# Substitutions in a minibinder against arabinoxylan arabinofuranohydrolase

The starting design is a 77-residue helical minibinder that rests against loops and strands near the C-terminus of an actinomycete arabinoxylan arabinofuranohydrolase. Every structure and binding outcome here comes from computational prediction, and none is measured.

Target sequence: MTTIDRDAAAGPSGSASTVRGLLADPSLLVVDDRWYLYPTTDGSEGWAADAFHAWSSPDLVTWREEGEVLRLGRDVDWASDHAWAPAPFERDGVFYLYFTAEQSIGVARSDSPTGPFVDLGRPLVARGDYPGTAIDPSVFADDDGTVHLLWGNGVAHIVPLAPDLVSFDPAAVRSWTPAGFREAVSIHRHAGVCYATWSENDTREADYRVRWAQAPHPTGPWTDGGVLLEKRPELGILGTGHHAVHRVPGTDDWIIAYHRFAIPSGNGHRREVVFDRLHHLPGGGLVPVVPSLDHLRLPLPARPR

Starting binder: MKEELKELVYKNLDEELQYMLDKLSKRFKDNEDDLINYVVVLMGIQLKRKGVDVDYAEILKMSPEEAYEKYKKYLEK

The predicted pose of the binder on its target:
Amino acid sequence: MTTIDRDAAAGPSGSASTVRGLLADPSLLVVDDRWYLYPTTDGSEGWAADAFHAWSSPDLVTWREEGEVLRLGRDVDWASDHAWAPAPFERDGVFYLYFTAEQSIGVARSDSPTGPFVDLGRPLVARGDYPGTAIDPSVFADDDGTVHLLWGNGVAHIVPLAPDLVSFDPAAVRSWTPAGFREAVSIHRHAGVCYATWSENDTREADYRVRWAQAPHPTGPWTDGGVLLEKRPELGILGTGHHAVHRVPGTDDWIIAYHRFAIPSGNGHRREVVFDRLHHLPGGGLVPVVPSLDHLRLPLPARPR
Amino acid sequence: MKEELKELVYKNLDEELQYMLDKLSKRFKDNEDDLINYVVVLMGIQLKRKGVDVDYAEILKMSPEEAYEKYKKYLEK
């Protein structure tokens, strides 16, 4: 059983974020009883990150820096800037990192969650291939074994990946525009129900937020659920969005990782990563997340031998 | 009192939302401030199920007592 406690203590800079530094667009993977976090490096004008880094933790509170895992230019020949929104995935001991680089989506693979990652050598989704902007990949492994890639800014896209996880049939791409859609779409399944979640509004603005919908299938038909996560300005919590949803393996405990403007002096270029629980209603539906200035401690169960 | 408010809301929740509030009450037993915010959010879900247009950001800016007072006539129908 996983016990969640919230401490009221702020971090060293007055922030309750447990991962130090200016970081955005979090996504997680569980490996060997540890959370691995892959974010966008933040804090630069124009979101000018050029590399991806990883952290790991047994409980979402105590973090180890694992270091740089992929550098554009050096490790990726087709892009040198705008390293954004990594999305990890693991199958059979092989690790995949889907990522944004210069408004295209790439994929790199490794035998380790911390690399070295080897790039495909070309974009998986190239700039201009589909309506909208090719950013913000996410991965949804469904119960039937199908692994889907999602992406998009302006228009959301979904496609089943081929068994190699680095290709897909272009004729199978489906596109839609959920209510208020800006970017950062993802899908998960709980108790037979698919939930789509995405960001609304401009990430530079305090009212950046997450919306949701539910459907029987990952391609719909979608029933709008409204707002899942938004600011609490009375607490100084602003710009909440670009989330990822994860289940604690072997349990029905779910989390949402997201960013907010760093507290106390952040903005849409100076963001920090936080975590909260995500709650599903038994008959379908999501309970709106109430962000706070506390942090989430979520130990992973020890794996037998 | 927060406990009194929780019971007032609870009585007007459907069975699914009562189950969820029971679960959350156990999870947040040592954090009444977080719990009361989720009581208000569950009230909002019940109101939406009754066709009331609810803005969660607005109700969370109110004290929990103010939020209950604003919506109690719709909740009790």

The binder's helix 2 runs along target H279, L281 and P282, and forms a salt bridge to target D253. Helix 3 covers target V287, P288 and V290, while helix 4 meets the last two and reaches target E230. Each candidate is compared with its parent, the best design so far.

## 1. E16M

When you put E16M into the binder, predicted affinity falls sharply. The glutamate, on helix 2, lies against target P282 and hydrogen-bonds to the backbone of G283. Methionine lacks the carboxylate and may suit this loop edge poorly, though the candidate has no reliable pose to confirm it.

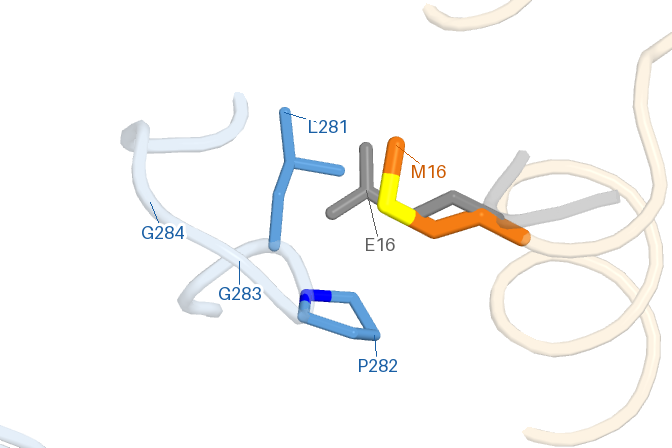
E16M beside target P282 and G283, with the old side chain gray, the new one orange and target residues blue. Throughout, dashed lines are the polar contacts of just the one model drawn; the text goes by what most predictions agree on, which may be fewer bonds.

## 2. Y38S + A57G

With Y38S + A57G introduced, computed affinity drops steeply. Binder Y38 covers target V287 and V290 and hydrogen-bonds to the V290 backbone, while binder A57 touches target E230. Serine gives up the ring and glycine can loosen a helix, so either could explain why no convincing complex forms.

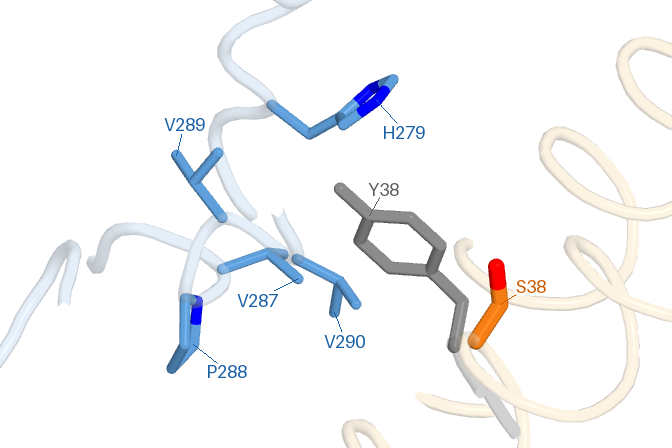
Y38S overlaid on the parent's pose, near target V287 and V290.

## 3. L24N + D34R

Make L24N + D34R, and recognition of the target is expected to deteriorate badly. Binder N24 keeps the leucine's contact with target H279 and adds a hydrogen bond. Reversing the charge at binder position 34 trades a salt bridge to target R6 for one to D276, plus contact with S292.

However, the binder shifts, separating its Y38 from target V290 and its I45 from target P288. The new polar contacts probably cannot repay that lost packing.

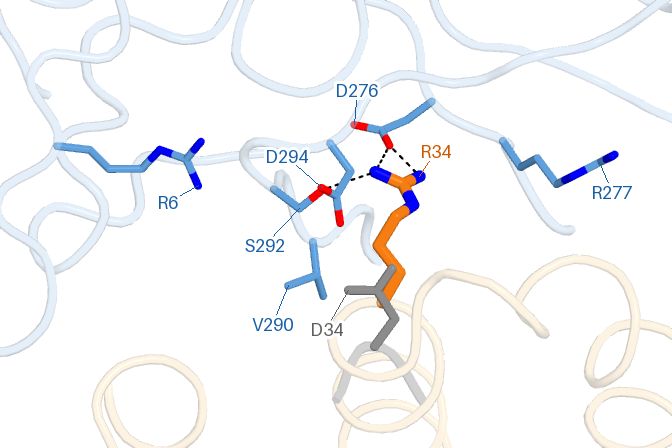
D34R among target R6, D276, S292 and D294.

## 4. I45W

Modelled affinity after I45W stands far below the parent's. The isoleucine, on helix 3, fits against target V287 and P288. Tryptophan is also hydrophobic but likely too bulky here, and the binder can no longer be placed with confidence.

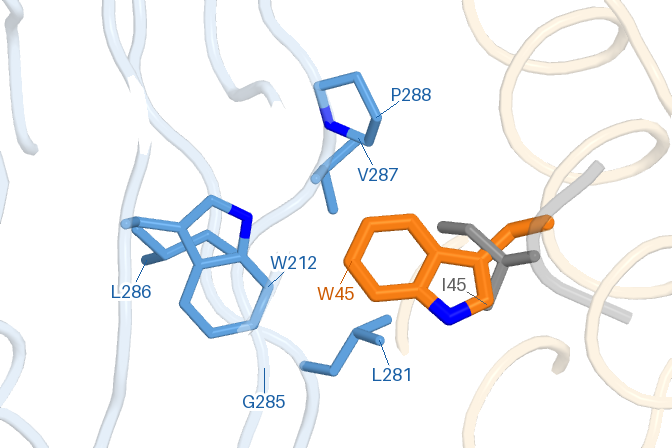
I45W near target L281, V287 and P288.

## 5. Y38F + V41A

For Y38F + V41A, predicted binding deteriorates greatly versus the parent. Phenylalanine lacks the hydroxyl available to bond with the target's V290 backbone, and alanine trims the side chain resting on target P288. No dependable pose emerges, and the two costs cannot be separated.

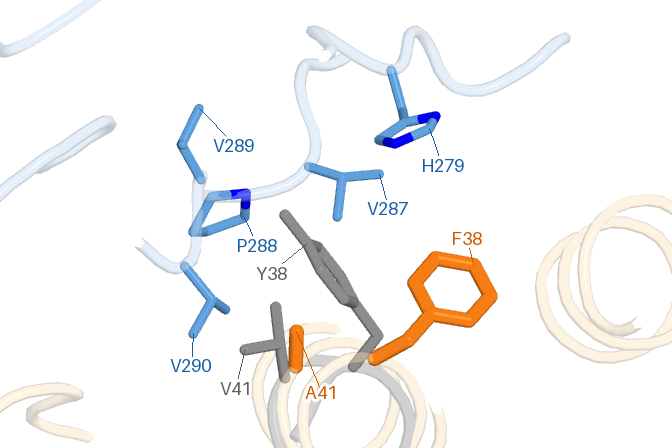
Y38F + V41A overlaid on the parent's pose, near target V287, P288 and V290.

## 6. R27Y

Putting R27Y into the binder raises predicted affinity. The arginine on helix 2 pairs with target D253 and hydrogen-bonds to H279, but sits close to the target's positively charged R277. Tyrosine gives up those bonds and instead hydrogen-bonds to R277 while still lying against it. Binder M20 also gains contact with target H279. Relief of charge repulsion may contribute, and this candidate becomes the parent.

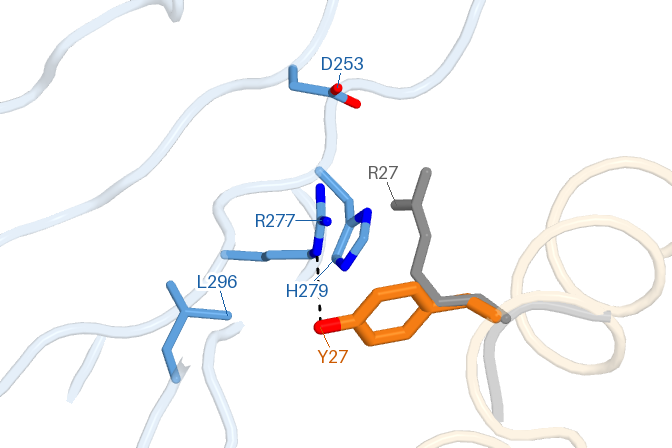
R27Y beside target D253, R277 and H279.

## 7. E16D

With E16D introduced, computed affinity falls a long way. Aspartate keeps the charge but is one methylene shorter. In this parent it may fail to reproduce the glutamate's contacts with target P282 and G283, although there is no trustworthy pose to inspect.

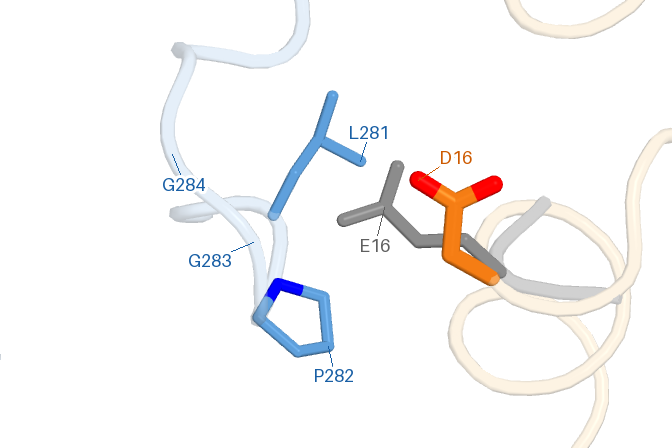
E16D overlaid on the parent's pose, near target P282 and G283.

## 8. Y27Q + V41F

Should you make Y27Q + V41F, predicted recognition suffers severely. Glutamine removes the ring lying against target R277, and phenylalanine puts a much larger group where valine meets target P288. Lost packing and crowding are both plausible, but the binding geometry is too uncertain to tell.

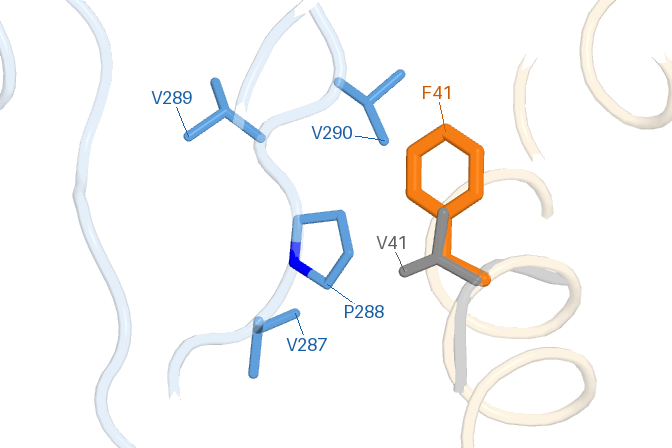
V41F overlaid on the parent's pose, near target V287, P288 and V290.

## 9. Y27R + F28Y

Expected affinity after Y27R + F28Y stands above the parent's. Binder R27 recovers its salt bridge to target D253. At position 28, where phenylalanine makes no lasting contact, tyrosine touches target H279 and hydrogen-bonds to it. Binder Y38 also reaches that histidine, while losing its bond to the target's V290 backbone.

This is the new parent. It differs from the start only by F28Y, so that substitution accounts for its advantage over the starting design.

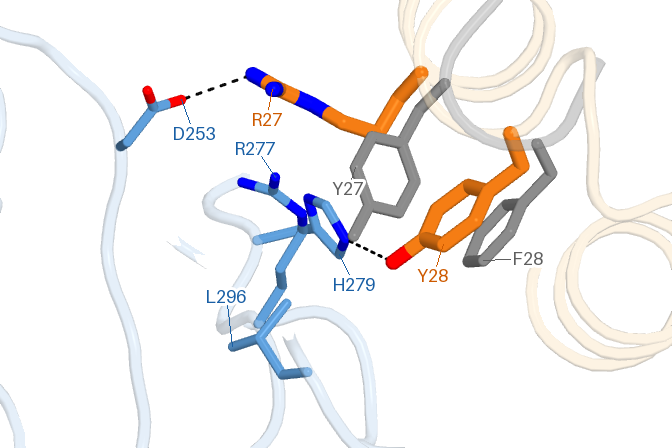
Y27R + F28Y beside target D253, R277 and H279.

## 10. Y38F + A57S

For Y38F + A57S, modelled binding is far weaker than the parent's. Binder Y38 spans target H279, V287 and V290, whereas phenylalanine retains only V287. Serine merely grazes target E230, which the alanine rests against. The tyrosine hydroxyl may help seat the ring, but either substitution could be responsible.

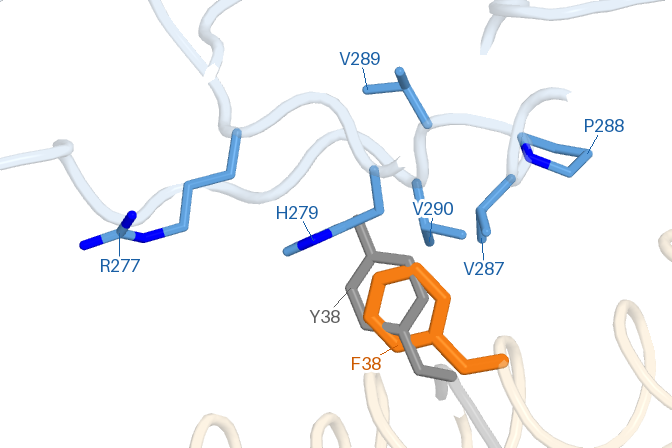
Y38F near target H279, V287 and V290.

## 11. Y56D

When Y56D goes into the binder, predicted affinity plunges. The tyrosine on helix 4 lies against target P288, a typically favorable pairing of aromatic ring and proline. A short, charged aspartate is presumably a poor replacement, and no well-defined complex results.

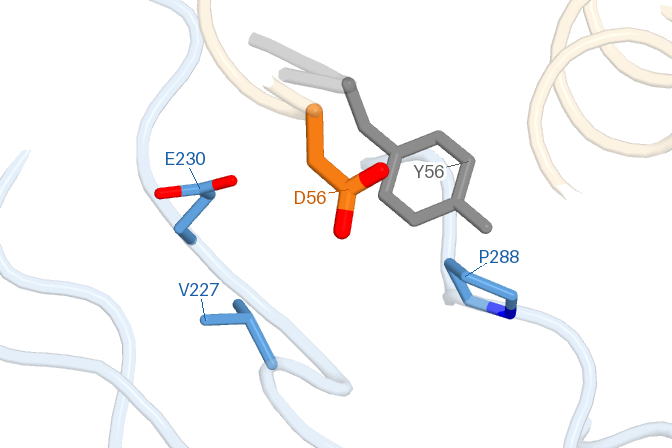
Y56D overlaid on the parent's pose, near target V227, E230 and P288.

## 12. E16D + I36N

With E16D + I36N introduced, computed affinity rises, and both substitutions carry forward. Binder D16 stays against target P282 without the hydrogen bond to G283. Position 36, on helix 3, has no consistent target contact before or after. Elsewhere, binder M20 gains target V287 and binder K61 gains target E234, while binder Y28 keeps only its hydrogen bond to target H279.

The contacts do not readily explain the contrast with candidate 7. Both I36N and the different residues at binder positions 27 and 28 could matter.

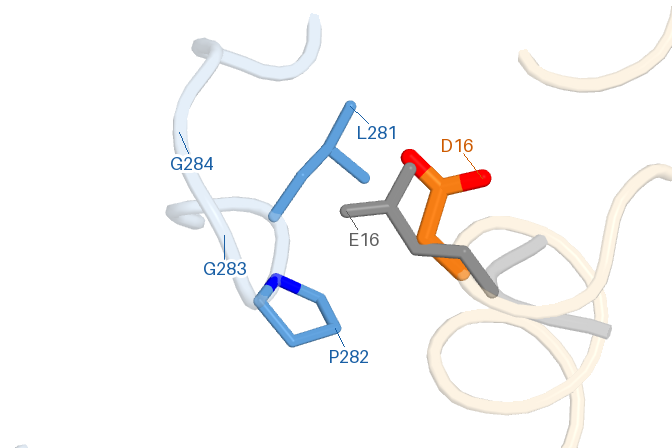
E16D beside target L281, P282 and G283.

## 13. Y28F

Make Y28F, and recognition is predicted to deteriorate. Removing the hydroxyl eliminates the hydrogen bond to target H279 and leaves the ring without a stable partner. Binder Y38 regains its bond to the target's V290 backbone, but that apparently does not compensate.

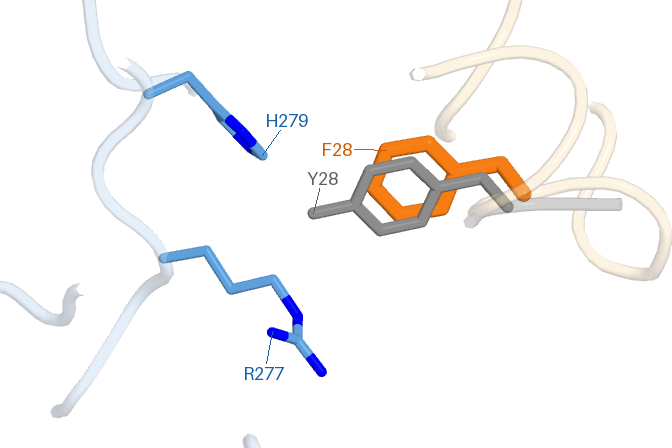
Y28F beside target R277 and H279.

## 14. R49K + L60M

Modelled affinity after R49K + L60M stands below the parent's. Lysine on helix 3 loses the arginine's glancing contact with target L281, while methionine on helix 4 meets target V290 as leucine does. Binder D16 gains a hydrogen bond to the target's G283 backbone, and binder I45 gains contact with target V287. These changes leave the decline unexplained.

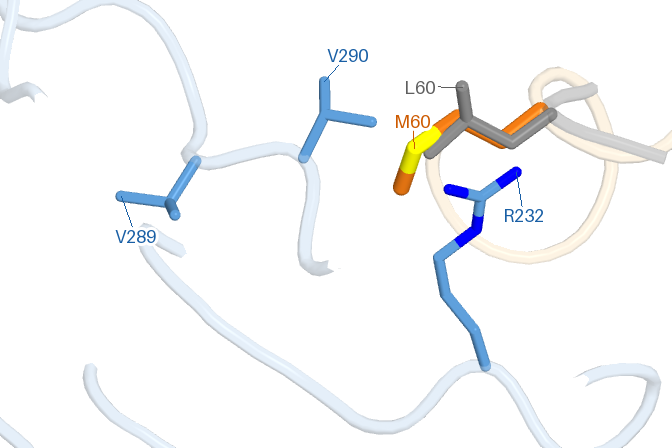
L60M near target R232, V289 and V290.

## The best design and what the predictions favor

Candidate 12 is best overall. It carries E16D + F28Y + I36N relative to the start and is predicted to bind far better, with a confidently modelled interface.

Final binder: MKEELKELVYKNLDEDLQYMLDKLSKRYKDNEDDLNNYVVVLMGIQLKRKGVDVDYAEILKMSPEEAYEKYKKYLEK

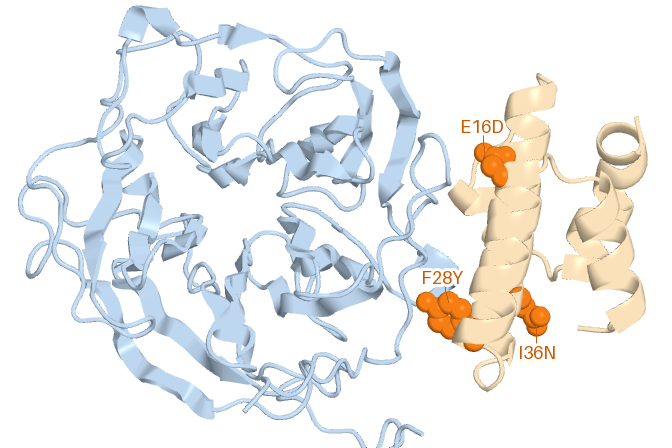
The final complex, with the target pale blue, the binder pale orange and the side chains of E16D + F28Y + I36N as orange spheres.

The predictions favor close, largely nonpolar packing over target L281, V287, P288 and V290. In the binder, that means L17, M20 and L60, medium-sized branched residues at 41 and 45, and tyrosines at 38 and 56. Of these positions, only 45 and 56 are tested alone.

The best-supported polar contact runs from binder Y28 to target H279. Next to it, binder position 27 accommodates arginine facing target D253 or tyrosine against target R277, with tyrosine preferred when 28 is phenylalanine. Binder position 16 favors an acidic residue, though aspartate's success depends on the surrounding sequence.

The predictions argue against methionine at binder position 16, tryptophan at 45, aspartate at 56 and removing the hydroxyl at 28. They also disfavor gaining polar contacts at the cost of packing over target P288 and V290.